# A nanobody against an archaeal winged helix-turn-helix regulator

The starting design is a 126-residue nanobody that rests all three of its CDR loops on a winged helix-turn-helix transcriptional regulator from a Candidatus Woesearchaeota archaeon.

Target: MIHEIFTKKNIEILMFLSKESVHIRDIADILHISPGKVHSAVQLFKKYKLVTERKKKNLKIIELNNNSLLWKKIKQLLEMEVKK

Starting nanobody: QVQLVESGGGLVQAGGSLRLSCAVSGRTLRIGGMGWFRQAPGKEREFVATIDVYLDKTLYADSVKGRFTISRDTAKNMVFLQMNSLKIEDTALYYCAVGYLDVSRDYTRPENYDYWGQGTQVTVSS

A model of the two together, with the target as the first chain:
């Protein structure tokens, strides 16, 4: 369900991935989010084509899909919260 | 750990310009807000300018809009404050600060910043 994307932690993962490509384990460590929640969030993001996954040597790298219309819309909503 | 070092303060005449620099070192991967605050003697620390790193948005205090510009050099982990058309009331100790990524944080508020520099003095004379 698309509304499941809109939790605080899920949005923070997306914002982080908008500027960083990292191993899935490093997301948990860097953002202080449990590995199980990160795994669930990444699977949800893959379902909605918000992220792609690639392997580099034995590491699973998660990247935000900057061409995603859904991401562009989410970013626009987040920008509306920031006062000018 | 994150360390912040401000530089570029000094004495300047009203109407003049200064550029403050802040070198940010250490573990910077999850910094979501980078800002400048100032404190004049006998007053509380006040917001000057901030960058929301992940939204690429800048915010300014009304008192500095159009005169001050915050910017960053991501490759060098530097934050800058260009201060033009300086006024006597801009005299203060200027602090650089960084805060962690948190979507609920209002980065205009000093309590939402996790690491602070020691400050650099700006003194504006007539």
């Amino acid at each position: 369900m698309i509304h499941e994307i809109f939790t605080k932690k899920n949005i923070e993962i997306l914002m982080f991935l908008s500027k960083e490509s990292v191993h899935i384990r490093d997301i948990a460590d860097i953002l202080h989010i449990s590995p199980g929640k990160v795994h669930s969030a990444v699977q949800l993001f893959k379902k909605y084509k918000l992220v792609t996954e690639r392997k580099k040597k034995n590491l699973k790298i998660i990247e935000l899909n900057n061409n995603s219309l859904l991401w562009k819309k989410i970013k626009q909503l987040l920008e509306m919260e920031v006062k000018k | 750990q994150v360390q912040l070092v401000e530089s570029g303060g000094g004495l300047v005449q009203a109407g003049g310009s200064l550029r403050l620099s802040c070198a940010v070192s250490g573990r910077t991967l999850r910094i979501g807000g980078m800002g400048w605050f100032r404190q004049a003697p006998g007053k509380e620390r006040e917001f000057v300018a901030t960058i929301d790193v992940y939204l690429d948005k800048t915010l300014y205090a009304d008192s500095v809009k159009g005169r001050f510009t915050i910017s960053r050099d991501t490759a060098k982990n530097m934050v800058f404050l260009q201060m033009n058309s300086l006024k006597i009331e801009d005299t203060a100790l200027y602090y650089c600060a960084v805060g962690y990524l948190d979507v609920s944080r209002d980065y205009t508020r000093p309590e939402n910043y996790d690491y602070w520099g020691q400050g650099t003095q700006v003194t504006v004379s007539s």

Both chains are numbered sequentially, without an antibody numbering scheme. CDR3 lies along the target helix bearing Lys8, Glu12 and Met15. CDR2 spans from that helix to the one bearing Glu79 and Val82, while CDR1 reaches the target's Ile30 and His32. Every structure and binding effect described here is computed rather than measured.

## CDR3 on the Met15 helix

Does the p.Val103Ile variant bind more tightly or more loosely than the starting design? Neither; it is predicted to bind about as well. Both side chains pack against the target's Lys8, Ile11, Glu12 and Met15, with a backbone hydrogen bond to Glu12. The extra carbon finds no new partner, and valine stays.

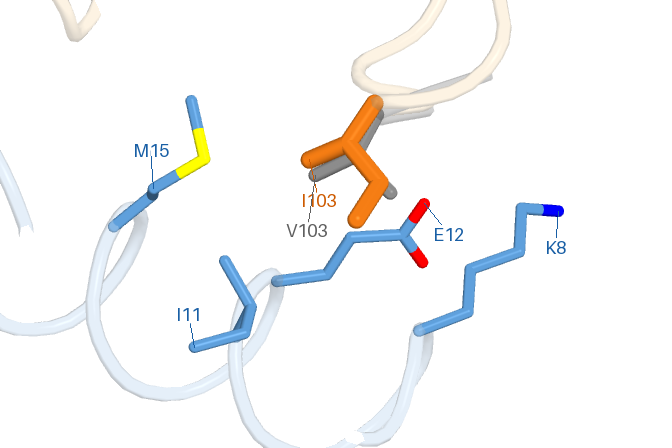
The p.Val103Ile swap beside target Lys8, Ile11, Glu12 and Met15, with the old side chain gray, the new one orange and target residues blue. In every panel, a dashed line is a polar contact in that particular model; the description keeps to bonds found in a majority of the models.

How does p.Val103Leu rate as a modification? Most likely neutral for predicted binding. Leucine keeps valine's contacts, although the binder's Leu101 slips off target Phe16. The site seems to tolerate different aliphatic shapes, and the starting design is retained.

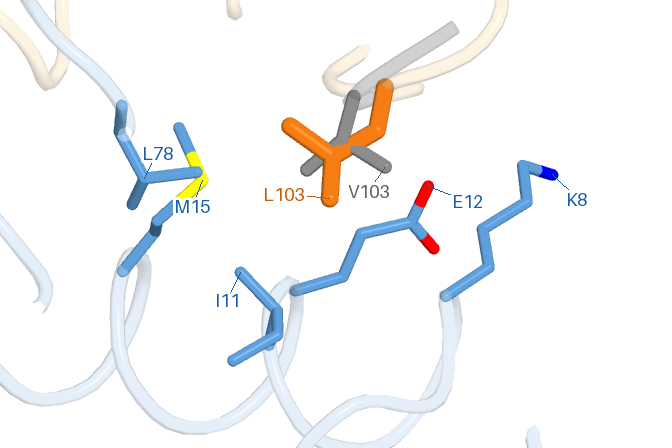
The p.Val103Leu swap with target Lys8, Ile11, Glu12, Met15 and Leu78.

## CDR2 and its neighbours

Does the variant combining p.Leu59Asn and p.Ser104Thr gain or lose affinity? It loses predicted affinity and is set aside. Leu59 lies against the target's Val82, Lys83 and Lys84, whereas asparagine holds no lasting contact. Thr104 in CDR3 settles against target Lys8, which serine only grazes, and the binder's Lys57 trades packing on Glu79 for a salt bridge to Glu81. Lost hydrophobic contact could explain the decline, but neither swap is tested alone.

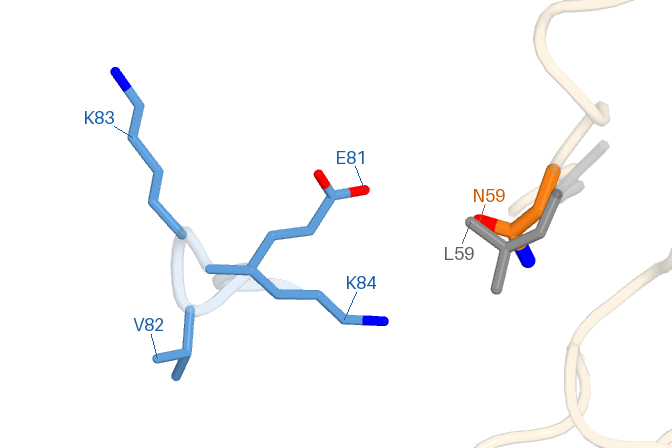
The p.Leu59Asn swap near target Glu81, Val82, Lys83 and Lys84.

Does p.Tyr54Leu bind less or more avidly than the best design so far? Far less avidly, the prediction says, and tyrosine stays. Tyr54 covers the target's Met15, Phe16 and Lys19, but with leucine no reliable binding arrangement emerges. A broad aromatic ring probably spans this surface in a way that a smaller, branched side chain cannot.

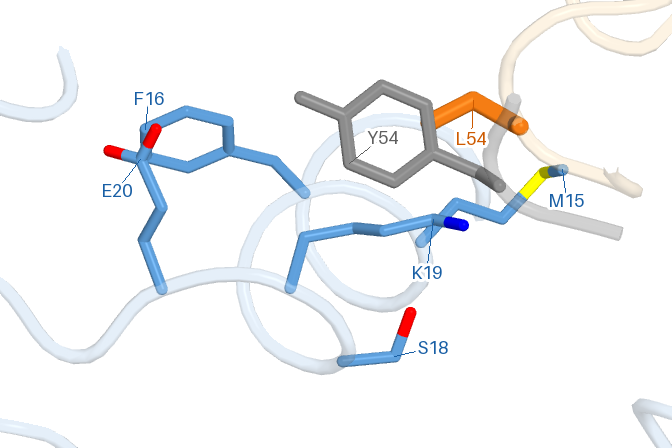
The p.Tyr54Leu swap with target Met15, Phe16, Ser18, Lys19 and Glu20.

## CDR1 beside Ile30

Should p.Arg30Gly be considered a downgrade? No, it is a predicted upgrade and becomes the best design so far. Arginine packs against target Ile30 and hydrogen-bonds to its backbone and to His32, while glycine merely brushes Phe16 and Ile30. Elsewhere, the binder's Lys57 gains a hydrogen bond to the backbone of Glu79, and Leu59 leaves Val82. These contacts do not readily explain the gain; perhaps glycine lets the loop settle more comfortably.

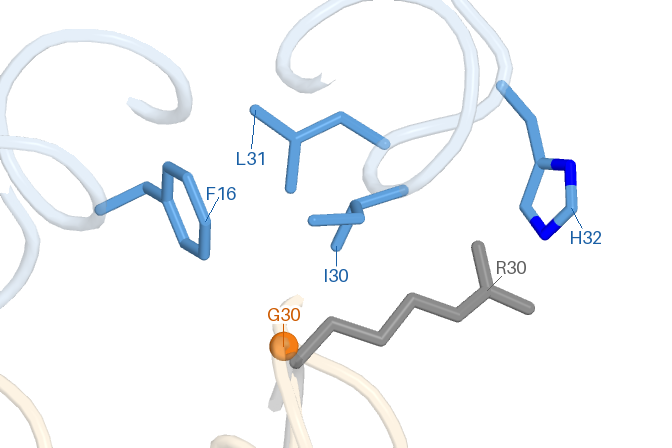
The p.Arg30Gly swap near target Phe16, Ile30, Leu31 and His32.

## Along the CDR3 loop

What do p.Val103Ile and p.Asp106Lys together do to complex formation? It is predicted to be favored, and both swaps are carried forward. In the Gly30 design, Val103 touches the target's Lys8, Glu12 and Met15 but misses Ile11, which isoleucine reaches. Neither residue at 106 has a stable target contact, and the binder's Lys57 loses its hydrogen bond to Glu79. This pair alone cannot show which swap helps.

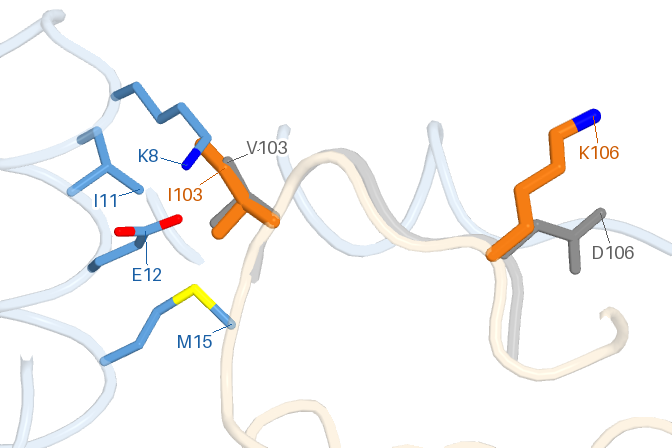
The p.Val103Ile and p.Asp106Lys variant, with target Lys8, Ile11, Glu12 and Met15.

Does p.Ile103Asn bind more tightly or more loosely? Much more loosely, according to the prediction, so isoleucine stays. Its packing against target Lys8, Ile11, Glu12 and Met15 gives way to a complex that cannot be placed with confidence. Asparagine is similar in size, but its amide would probably shed water without finding good partners among these hydrocarbon surfaces.

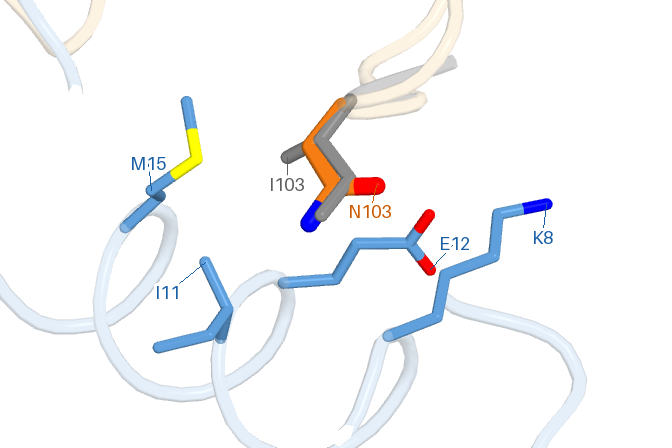
The p.Ile103Asn swap beside target Lys8, Ile11, Glu12 and Met15.

How does the reversal p.Ile103Val rate? Neutral, most likely, for computed binding, and isoleucine is kept. Valine gives up target Ile11 but preserves the other contacts, including the backbone hydrogen bond. Because Lys106 is still present, this suggests that p.Asp106Lys supplies the earlier gain, though no direct contact explains how.

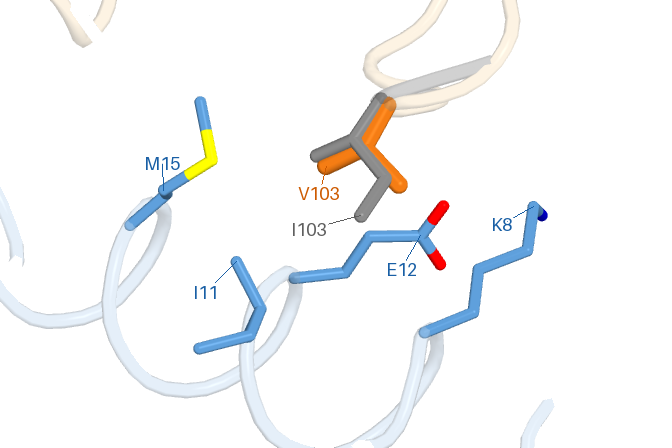
The p.Ile103Val swap beside target Lys8, Ile11, Glu12 and Met15.

## CDR2 on the Val82 helix

Does p.Lys57Val gain or lose affinity? It gains a great deal of predicted affinity and becomes the best design so far. Lysine packs against the target's Glu79 and Val82, with no salt bridge in this design. Valine keeps both contacts and adds Lys83. A compact hydrophobic group plausibly fits against Val82 and the neighbouring side-chain stems better than a long, flexible, charged one.

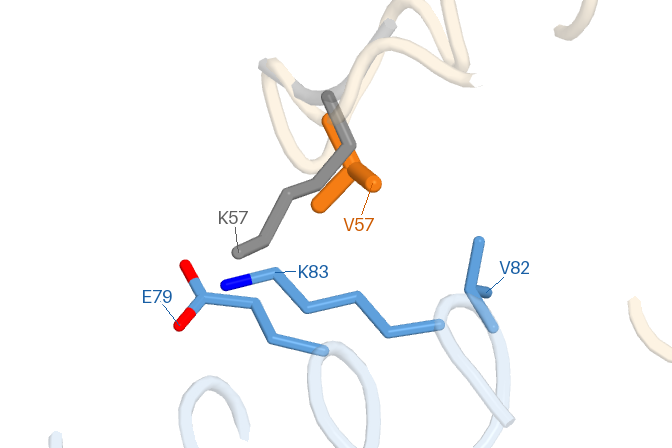
The p.Lys57Val swap against target Glu79, Val82 and Lys83.

## CDR1 between Glu20 and His32

Does the variant with p.Gly30Arg and p.Arg109Lys bind less or more avidly? It is expected to bind less avidly, and neither swap is kept. Where glycine makes only glancing contact, arginine again packs on target Ile30 and hydrogen-bonds to His32. However, the binder's Leu29 loses Glu20 and its Leu101 loses Phe16. Position 109 in CDR3 has no persistent target contact either way. The result fits the earlier preference for glycine, though Lys109 may contribute.

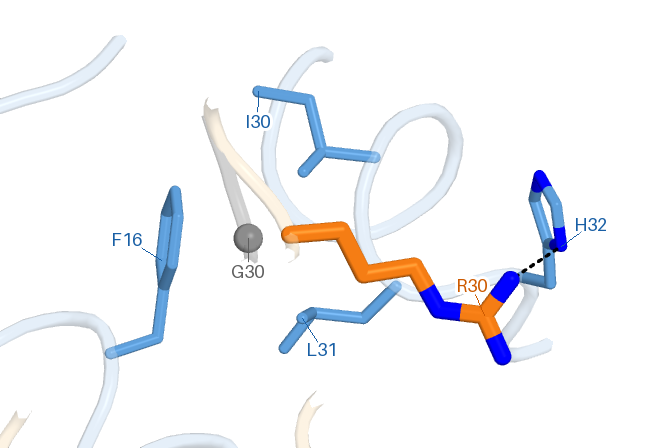
The p.Gly30Arg swap near target Phe16, Ile30, Leu31 and His32.

Is p.Leu29Trp a downgrade? Yes, a predicted downgrade, so leucine remains. Leucine rests on the target's Glu20 and Ile30. Tryptophan keeps those, adds Phe16, Val22 and Asp26, and hydrogen-bonds to Glu20. The contacts do not account for the loss, a reminder that touching more of a target need not mean fitting it better.

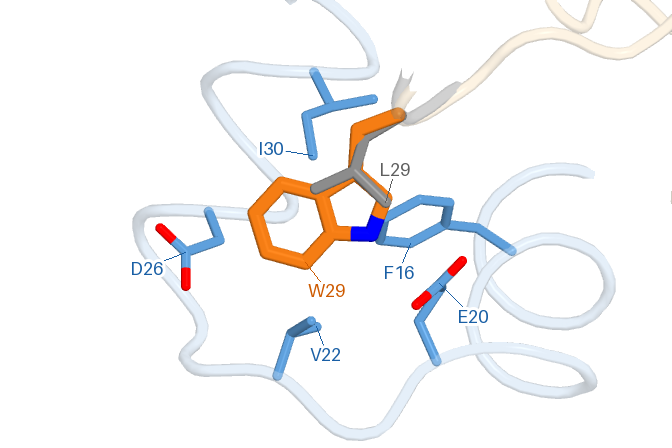
The p.Leu29Trp swap among target Phe16, Glu20, Val22, Asp26 and Ile30.

## Around Glu12, Met15 and Phe16

What does p.Leu101Phe do to complex formation? It is predicted to be strongly disfavored, and the swap is dropped. Leu101 in CDR3 nestles against target Glu12, Met15 and Phe16, while the phenylalanine variant finds no convincing position on the target. Both residues are hydrophobic, so the likely problem is shape: the rigid ring may be too large for this space.

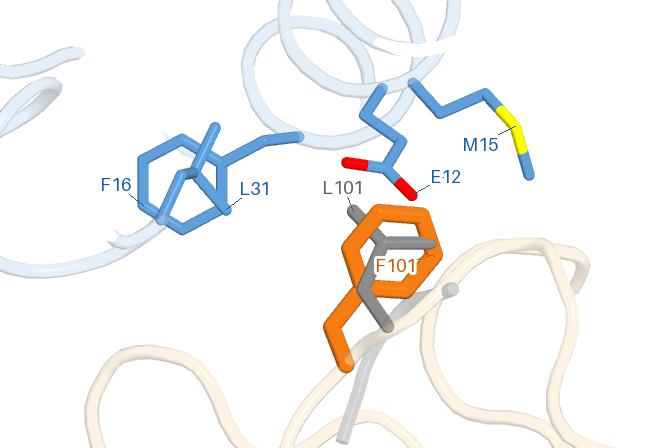
The p.Leu101Phe swap with target Glu12, Met15, Phe16 and Leu31.

Does p.Ile103Gly bind more tightly or more loosely? Far more loosely in the prediction, leaving the best design so far unchanged. No dependable complex is found. Glycine could in principle keep the backbone hydrogen bond to target Glu12, but has no side chain to cover Ile11 and Met15. That bond alone is apparently insufficient.

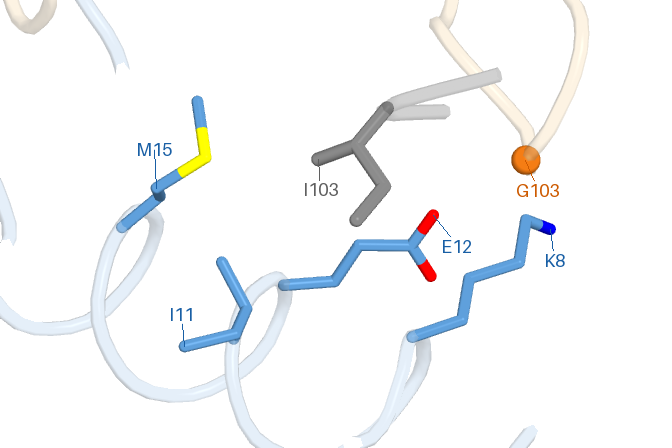
The p.Ile103Gly variant laid onto the earlier design's pose, with target Lys8, Ile11, Glu12 and Met15.

How does p.Asp52Val together with p.Ile103Gln rate? Most likely very harmful to predicted binding, and both are discarded. Asp52 in CDR2 only skims target Met15 and Val82, while Ile103 is well packed; after the swaps, the binder's placement is uncertain. Glutamine's polar amide may repeat asparagine's problem, but the two swaps cannot be separated.

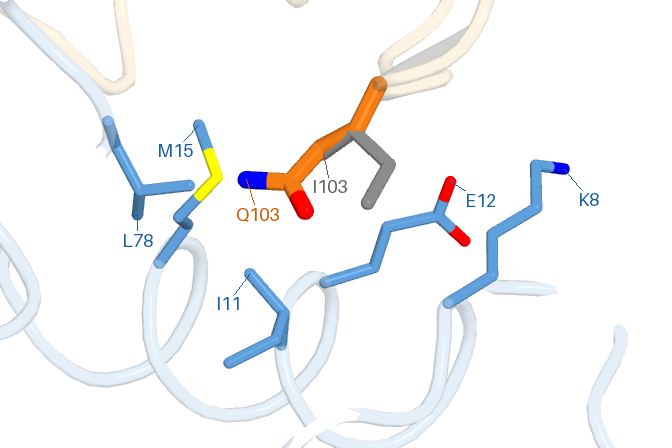
The p.Ile103Gln swap, with the variant laid onto the earlier design's pose beside target Lys8, Ile11, Glu12, Met15 and Leu78.

Does the variant with p.Leu29Pro and p.Leu101Tyr gain or lose affinity? It suffers a large predicted loss and is not kept. The two leucines pack against separate target patches, Glu20 and Ile30 for Leu29 and Glu12, Met15 and Phe16 for Leu101, and without them no trustworthy arrangement appears. Tyrosine may crowd the site as phenylalanine seems to, while proline could also distort CDR1.

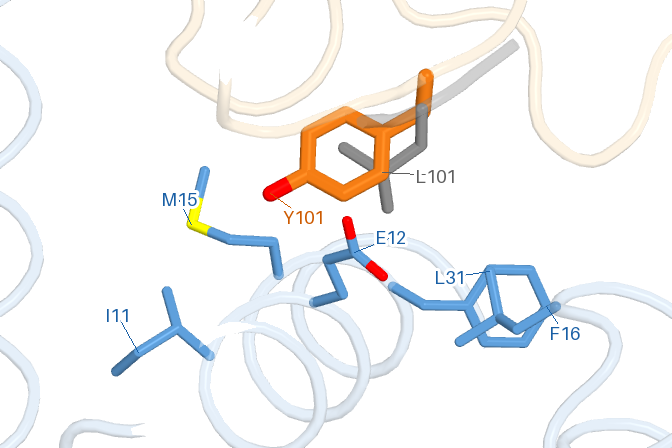
The p.Leu101Tyr swap with target Ile11, Glu12, Met15, Phe16 and Leu31.

Does p.Val57Arg with p.Leu101Tyr bind less or more avidly? Much less avidly, as modelled, so neither is adopted. Again the complex is poorly defined. Arginine puts a long, charged chain where valine fits against target Glu79, Val82 and Lys83, and tyrosine puts a ring in Leu101's place. Both changes run against preferences seen in single swaps, so either could be responsible.

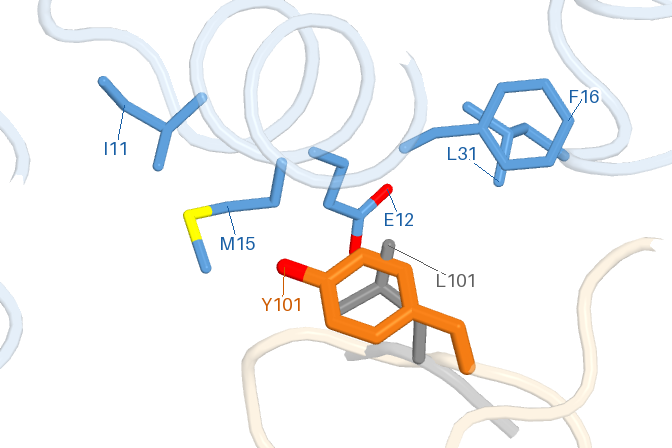
The p.Leu101Tyr swap from the variant that also carries p.Val57Arg, with target Ile11, Glu12, Met15, Phe16 and Leu31.

## The interface as a whole

The best design overall carries p.Arg30Gly, p.Lys57Val, p.Val103Ile and p.Asp106Lys. It is predicted to bind far better than the start, with a confidently modelled interface.

Final nanobody: QVQLVESGGGLVQAGGSLRLSCAVSGRTLGIGGMGWFRQAPGKEREFVATIDVYLDVTLYADSVKGRFTISRDTAKNMVFLQMNSLKIEDTALYYCAVGYLDISRKYTRPENYDYWGQGTQVTVSS

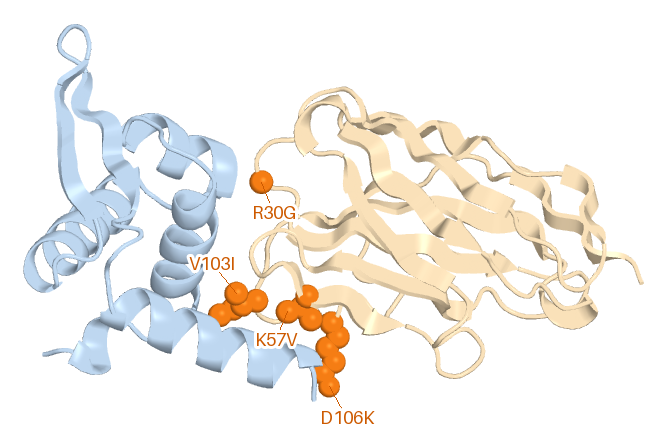
The final complex, with the target pale blue, the binder pale orange and side chains that differ from the start as orange spheres.

The predictions favor a well-fitted hydrophobic cover around the target's Met15, supplied by the binder's Tyr54, Leu55, Leu101 and Ile103. Position 54 prefers tyrosine to leucine, while 101 prefers leucine to an aromatic ring. Position 103 accepts valine, isoleucine or leucine, and fares badly with glycine or a polar amide. Salt bridges from binder Asp56 to target Lys19 and from Asp102 to Lys8 flank this core, although those aspartates, like Leu55, are never varied.

Against the Val82 helix, the predictions favor compact valine over lysine at binder position 57. In CDR1 they favor leucine at 29 and glycine at 30, and away from direct contact, apparently lysine at 106. They argue against stripping hydrophobic side chains from the core, or adding bulk in CDR1 simply to collect more contacts.